Reading a nanobody's contacts with an RRM domain-containing protein

The target is an RRM domain-containing protein from Bilateria.

Target sequence: MDPVNMWKTSSSTTTTTTTCNENGSLQDKATSSSSDSQINCSSSTPPGPDSNKLKAILERTNYPHQVTAGQRKYGGPPADCPDTTPEIGSEIFVGRIPKDVYEDELIPLFEKIGKLWDLRLMIDPLSSQSRGYAFITYCNKEDAQKAVQEVS

Starting nanobody, numbered, like the target, sequentially along the chain shown: QVQLVESGGGLVQAGGSLRLSCAASGRSISGYDMGWFRQAQGKEREFVATIDSDDRSTYYTNSVKGRFTISRDDATNTVYLQMNSLKPEDTAIYYCAAVFLVPRGGQEPTYIAAYWGQGTQVTVSS

Everything that follows is computed rather than measured: the structures are predicted, and each verdict of better or worse comes from the model's own scoring of the interface, not from a binding experiment.

Mutant 1 is Gly31→Leu/Tyr32→Val, both in CDR1. In the starting design, Gly31 only grazes the target's Pro98, while Tyr32 rests against the target's Pro98 and Val101 and hydrogen-bonds to its Asp100. What happens when both positions become purely aliphatic?

Result: The modelled interaction gets much weaker, and the starting design remains the running best. The model no longer settles on a way of docking, so there are no new contacts to read. One likely factor is that valine is smaller than tyrosine and has no hydroxyl to hydrogen-bond with Asp100, but the pair was changed together and the share of each is unknown.

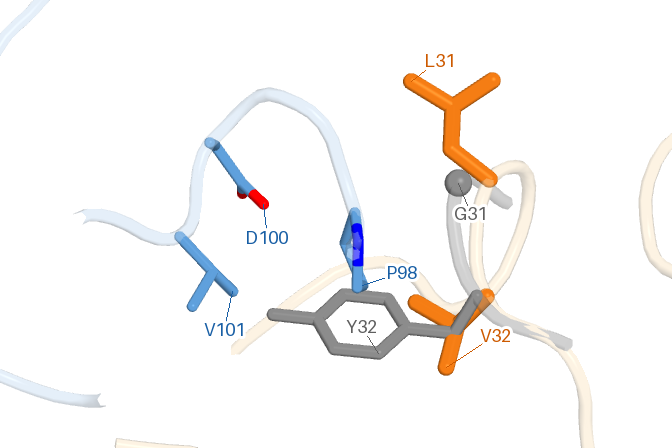
Close-up of Gly31→Leu/Tyr32→Val with the target's Pro98, Asp100 and Val101; old side chains are gray, new ones orange and target residues blue. Throughout, dashed lines are the polar contacts of just the one model drawn; some don't hold up in repeat predictions, and the text doesn't count them.

Mutant 2 is Gly31→Thr/Glu108→Pro. Gly31 is the same CDR1 residue that skims Pro98; Glu108, in CDR3, has no lasting contact with the target. Does a small side chain at 31, together with a proline at 108, help or hurt?

Result: This mutant is expected to be a stronger binder. It becomes the running best, so Thr31 and Pro108 are carried forward. Thr31 now rests on Pro98, probably because it has a side chain to offer where glycine has none. Pro108 still touches nothing steadily. The pose moves, and some contacts disappear: Tyr32 loses Asp100 and Val101, and Thr110 loses its hydrogen bond to the backbone of Val148. The gain is therefore not a matter of more contacts, and it cannot be assigned to either substitution.

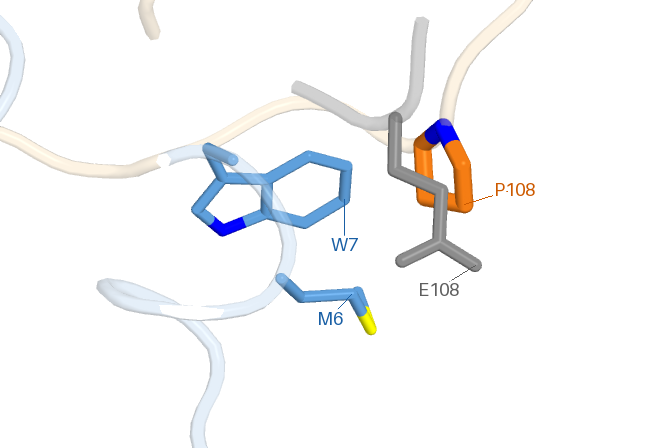
Close-up of Glu108→Pro, with the old binder laid onto the new pose, and the target's Met6 and Trp7.

Mutant 3 is Asp33→Tyr/Tyr59→Val. Asp33, in CDR1, lies against the target's Arg96 and forms a salt bridge with it. Tyr59, in CDR2, has no steady partner. Can an aromatic ring replace the acid facing Arg96?

Result: The modelled interaction gets weaker, and the running best stands. Tyr33 still lies against Arg96, but being neutral it cannot form the salt bridge, which is the likeliest cost. The pose shifts, and the binder's Asp52 picks up a salt bridge with Arg96, apparently without making up the difference. Val59 touches nothing steadily, though its part in the outcome is not isolated.

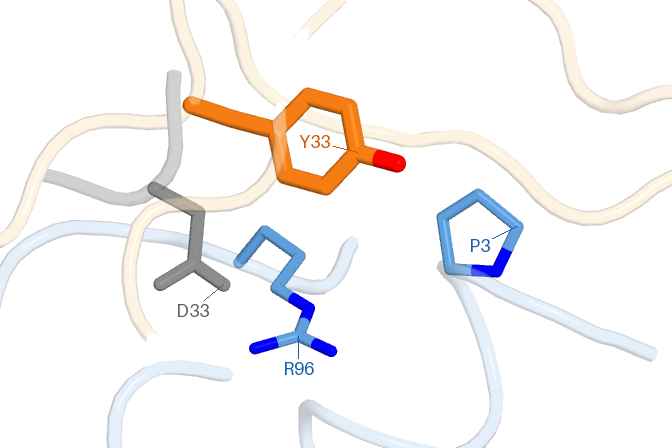
Close-up of Asp33→Tyr with the target's Pro3 and Arg96.

Mutant 4 is Tyr32→Asn/Asp54→Gly. In the running best, Tyr32 rests on the target's Pro98, and Asp54, in CDR2, forms a salt bridge with Arg96. How does the complex fare with a small polar group at 32 and no side chain at 54?

Result: This mutant is expected to be a much weaker binder, and it is set aside. The predicted docking becomes too uncertain to interpret. The substitutions remove an aromatic surface and a negative charge that faced Arg96, and either loss, or both, could be responsible.

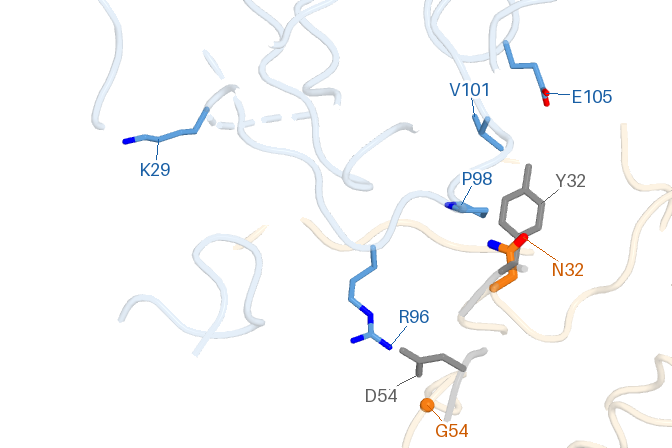
Close-up of Tyr32→Asn/Asp54→Gly with the target's Lys29, Arg96, Pro98, Val101 and Glu105.

Mutant 5 is Pro108→Tyr/Thr110→Phe, both in CDR3. Pro108 has no steady contact; Thr110 sits against the target's Val148. Is there anything to gain from two large aromatic side chains here?

Result: The modelled interaction gets weaker, and the running best is unchanged. Phe110 still meets Val148, and Tyr108 still meets nothing steadily, while the pose shifts. Bulk may be hard to accommodate in this part of the loop, but the listed contacts do not show it directly.

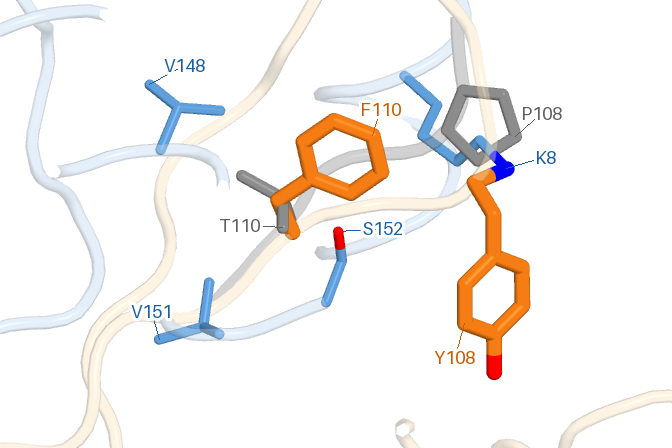
Close-up of Pro108→Tyr/Thr110→Phe, with the old binder laid onto the new pose, and the target's Lys8, Val148, Val151 and Ser152.

Mutant 6 is Arg104→Ser/Tyr115→Asp, again in CDR3. Arg104 has no steady contact in the running best, whereas Tyr115 hydrogen-bonds to the target's Glu105. What does an acid do in place of that tyrosine?

Result: The modelled interaction gets much weaker, so neither substitution is kept. Asp115 forms a salt bridge with the target's Lys112 in a shifted pose, and the hydrogen bond to Glu105 is gone. An acid would be repelled by Glu105, which may be why the new salt bridge is no rescue. Ser104, like the arginine before it, makes no steady contact.

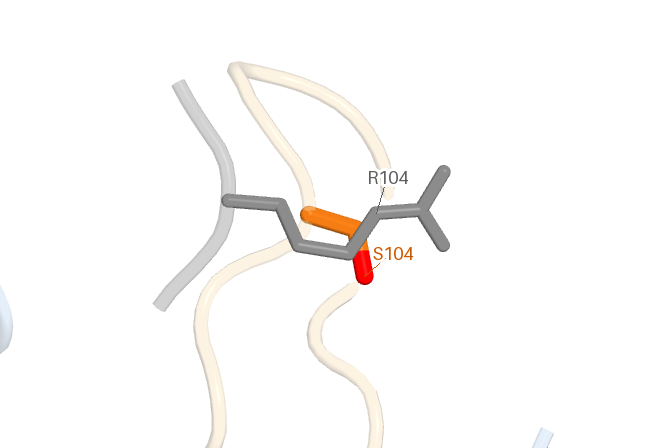
Close-up of Arg104→Ser, with the old binder laid onto the new pose; no target residue is close enough to be drawn.

Mutant 7 is a single substitution, Ser53→Leu in CDR2. Ser53 brushes the target's Arg96 and little else. Does a larger, greasy side chain make more of this position?

Result: It is expected to be a much weaker binder, and because nothing else was changed, the effect belongs to this substitution. Leu53 has no better hold on Arg96 than serine had. The pose shifts: Thr31 leaves Pro98, while Arg27 lies against Asp100 and Asp52 forms a salt bridge with Arg96. A nonpolar side chain beside a charged arginine is a plausible mismatch, though the contacts alone do not account for so large a drop.

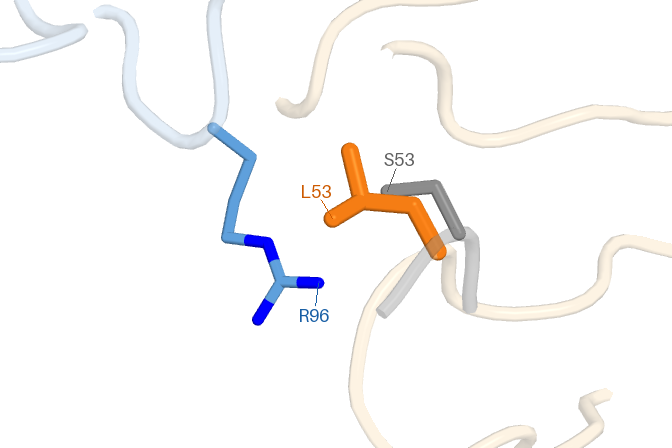
Close-up of Ser53→Leu with the target's Arg96.

Mutant 8 is Arg104→Leu/Gln107→Gly in CDR3. Arg104 has no steady contact, and Gln107 just grazes the target's Met6. Would a nonpolar residue at 104 find a use?

Result: It finds a contact, yet the modelled interaction gets weaker and the running best stays put. Leu104 rests on Val148, and Tyr111 gains Val151 as the pose shifts; Gly107 touches nothing steadily. The contacts do not explain the loss.

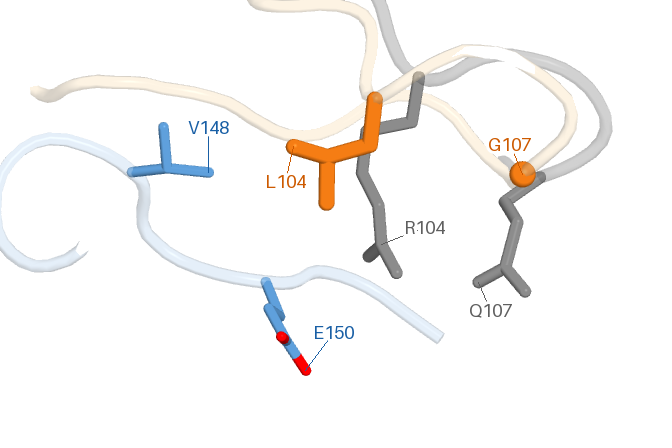
Close-up of Arg104→Leu/Gln107→Gly, with the old binder laid onto the new pose, and the target's Val148 and Glu150.

Mutant 9 is another single substitution, Gly105→Arg, in CDR3. Gly105 has no steady contact with the target. Can a long, charged side chain matter at such a position?

Result: This mutant is expected to be a stronger binder, and it becomes the running best, with Arg105 joining Thr31 and Pro108. Arg105 makes no steady contact either. The pose shifts, but nothing in the listed contacts says why the prediction improves; the effect may be indirect.

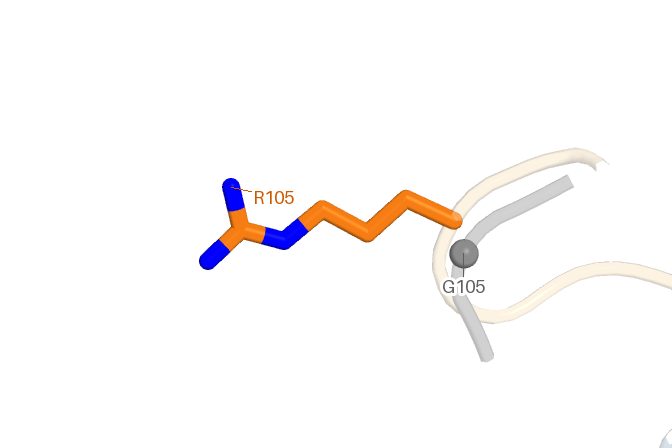
Close-up of Gly105→Arg, with the old binder laid onto the new pose; no target residue is close enough to be drawn.

Mutant 10 is Phe100→Asp/Thr110→Lys in CDR3. Phe100 is surrounded by the target's Val94, Ile97, Pro98, Leu106, Leu109 and Phe110; Thr110 sits against Val148. What if both positions carry a charge?

Result: The modelled interaction gets much weaker, and the complex loses any dependable pose. The running best remains. Placing a charged aspartate among six nonpolar residues is a likely cause, although Lys110 may contribute.

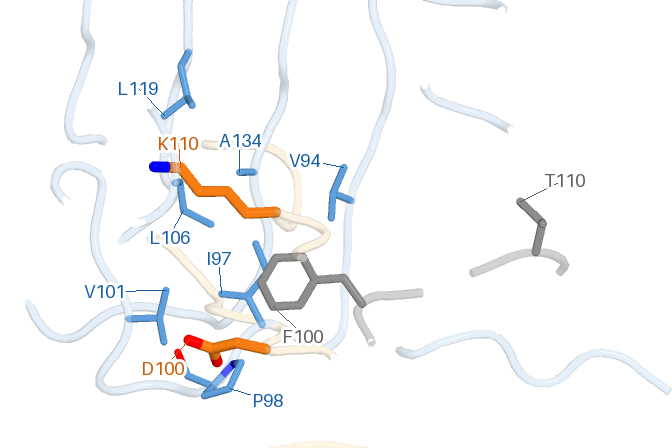
Close-up of Phe100→Asp/Thr110→Lys, with the mutant laid onto the earlier design's pose, and the target's Val94, Ile97, Pro98, Val101, Leu106, Leu119 and Ala134.

Mutant 11 is Arg27→His/Ile112→Tyr. Arg27, in CDR1, forms a salt bridge with the target's Glu105. Ile112, in CDR3, rests on the target's Phe110 and Ala147. Do a weaker base and a larger, partly polar ring serve as well?

Result: They are expected to give a much weaker binder, and the design is not adopted. Again the model offers no trustworthy docking. Histidine is less reliably charged than arginine, which could cost the salt bridge, but the effect of Tyr112 cannot be separated from it.

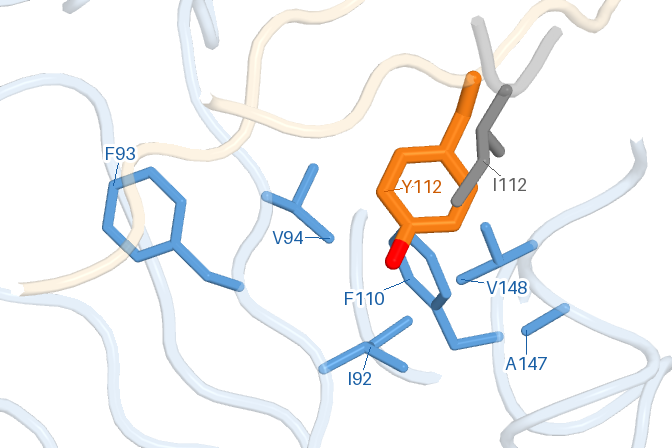
Close-up of Ile112→Tyr, with the mutant laid onto the earlier design's pose, and the target's Ile92, Phe93, Val94, Phe110, Ala147 and Val148.

Mutant 12 is Arg104→His/Ile112→Leu. Arg104 still lacks a steady partner, and Ile112 rests on Phe110 and Ala147. Is leucine, so close to isoleucine in size and character, an even trade?

Result: Not in this combination: the modelled interaction gets much weaker, and the running best holds. His104 gains Val148, but Leu112 keeps only Phe110, and Thr31 loses Pro98. Reduced nonpolar contact may be part of the answer, with the share of each substitution unresolved.

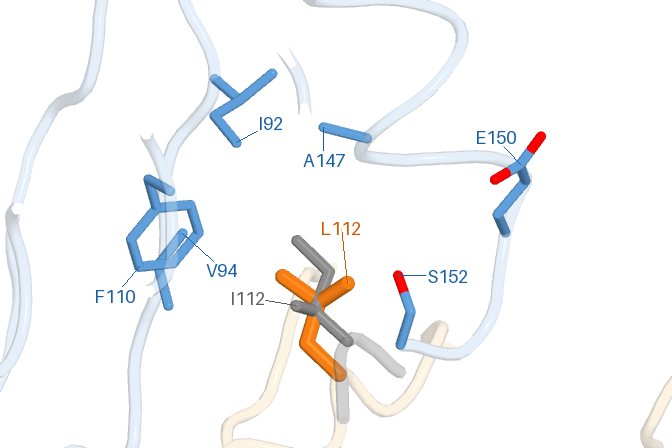
Close-up of Ile112→Leu with the target's Ile92, Val94, Phe110, Ala147, Glu150 and Ser152.

Mutant 13 is Thr31→Asp/Ile112→Met. Thr31 rests on Pro98; Ile112 rests on Phe110 and Ala147. How do an acid in CDR1 and a flexible nonpolar chain in CDR3 perform together?

Result: The pair is expected to be a weaker binder, so the running best is retained. New contacts do appear. Asp31 stays on Pro98 and hydrogen-bonds to the backbone of the target's Lys99, Met112 reaches Leu109 and Phe110, and Arg27 and Tyr32 both engage Asp100. One possible cost is an added negative charge near the target's own acids, Asp100 and Glu105.

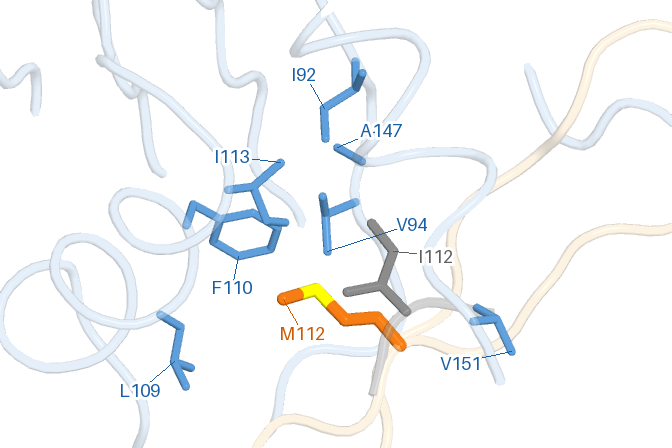
Close-up of Ile112→Met with the target's Ile92, Val94, Leu109, Phe110, Ile113, Ala147 and Val151.

Mutant 14 is Pro103→Ala/Ile112→Phe in CDR3. Pro103 rests on the target's Phe93, and Ile112 on Phe110 and Ala147. What follows from a smaller residue at 103 and a wholly nonpolar ring at 112?

Result: The modelled interaction gets much stronger, and this becomes the running best, now with Ala103 and Phe112 as well. Phe112 contacts Leu109, Phe110 and Ile113, a good match for a large nonpolar side chain. Ala103 touches Trp7 and forms a backbone-to-backbone hydrogen bond with Phe93. The pose shifts, Val102 gains Val94 and Phe110, and Tyr32 hydrogen-bonds to Glu105. The two substitutions share the credit, since neither was tried alone.

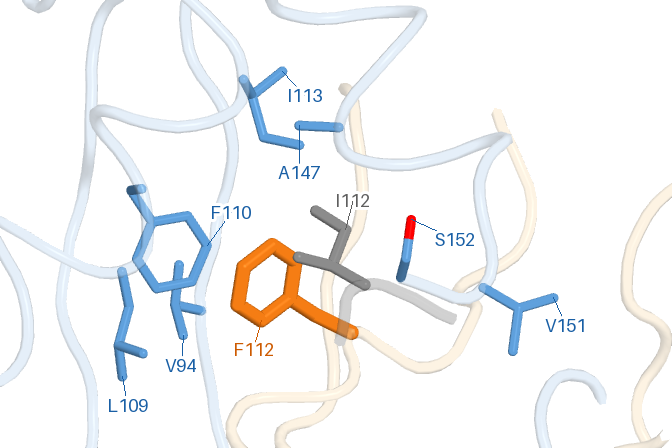
Close-up of Ile112→Phe with the target's Val94, Leu109, Phe110, Ile113, Ala147, Val151 and Ser152.

Mutant 15 is Tyr59→Trp/Phe100→Ser. Tyr59 barely reaches the target's Met1, while Phe100 keeps its six nonpolar neighbours, from Val94 to Phe110. Can a small polar residue stand in for that phenylalanine?

Result: This mutant is expected to be a much weaker binder, and the running best is kept. Ser100 hydrogen-bonds to the backbone of Arg96 but has none of the former nonpolar contacts, which probably matters most. Trp59 still barely reaches Met1. Elsewhere in the shifted pose, Thr31 loses Pro98, Tyr32 loses Glu105 and Phe112 loses Ile113, despite new contacts from Arg27 to Asp100 and from Asp52 to Arg96.

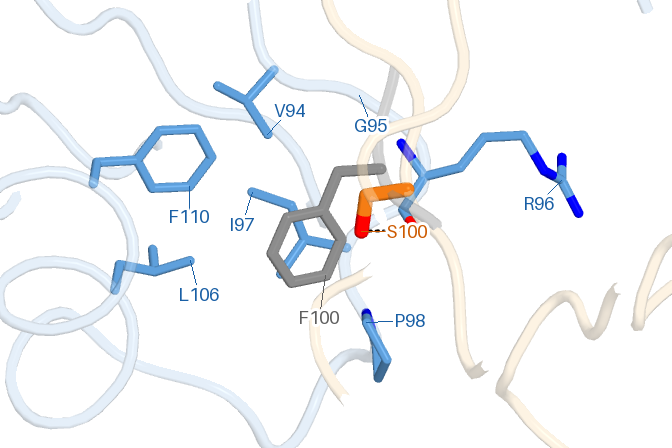
Close-up of Phe100→Ser with the target's Val94, Gly95, Arg96, Ile97, Pro98, Leu106 and Phe110.

Mutant 16 is Tyr59→Phe/Tyr111→Thr. Tyr59 has its faint contact with Met1, and Tyr111, in CDR3, only grazes the target's Val4 and Glu150. Do these marginal tyrosines matter?

Result: Together, hardly at all: the modelled interaction is about as strong as before, and the running best is not replaced. Phe59 has no steady contact and Thr111 only skims Glu150. Arg27 and Tyr32 turn to Asp100, while Thr31 loses Pro98 and Tyr32 loses Glu105. Side chains with so little contact probably had little to lose.

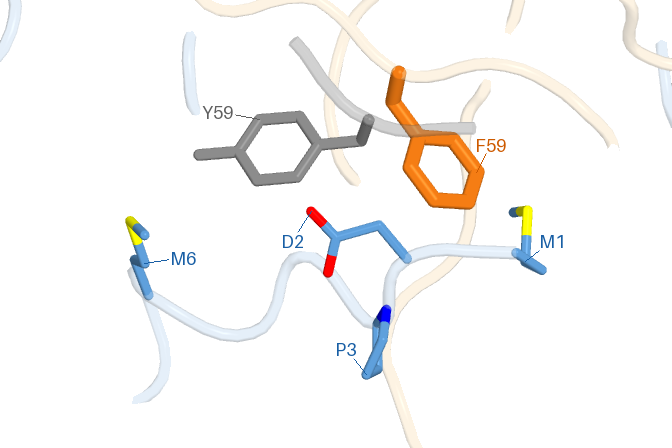
Close-up of Tyr59→Phe with the target's Met1, Asp2, Pro3 and Met6.

The overall best is therefore mutant 14, which carries Gly31→Thr, Pro103→Ala, Gly105→Arg, Glu108→Pro and Ile112→Phe and is expected to be a much stronger binder than the starting design.

Final sequence: QVQLVESGGGLVQAGGSLRLSCAASGRSISTYDMGWFRQAQGKEREFVATIDSDDRSTYYTNSVKGRFTISRDDATNTVYLQMNSLKPEDTAIYYCAAVFLVARRGQPPTYFAAYWGQGTQVTVSS

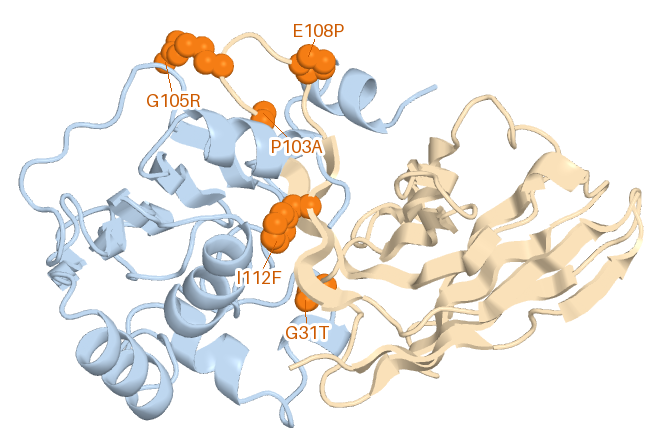
The whole final complex, with the target pale blue, the binder pale orange, and the side chains that differ from the start shown as orange spheres.

What does this target want from a binder? The predictions favor a nonpolar core made by CDR3. Position 100 calls for a large nonpolar side chain such as phenylalanine, set among Val94, Ile97, Pro98, Leu106, Leu109 and Phe110; both mutants that put a polar or charged residue there fared much worse, though each carried a second substitution. Position 112 seems to suit phenylalanine, facing Leu109, Phe110 and Ile113, while tyrosine, leucine and methionine all came with losses, again in pairs. Alanine at 103 fits beside Trp7 in the best design.

Around that core, charge should complement charge. Acids at 33 and 54 face the target's Arg96, and Arg27 pairs with Glu105. Tyrosines at 32 and 115 can hydrogen-bond to Glu105, and Tyr32 also covers Pro98. Replacements at these positions all accompanied weaker predictions, but never alone. At 31, threonine appears in the best design, whereas leucine and aspartate appeared only in losing pairs.

The predictions advise against leucine at 53, one of the few effects isolated here, and give reason for caution about large or charged residues at 110. Arginine at 105 is favored without a visible contact to explain it, a reminder that a contact list can be incomplete as an explanation. Position 59 looks tolerant of phenylalanine, so effort is better spent on the core and its charged rim.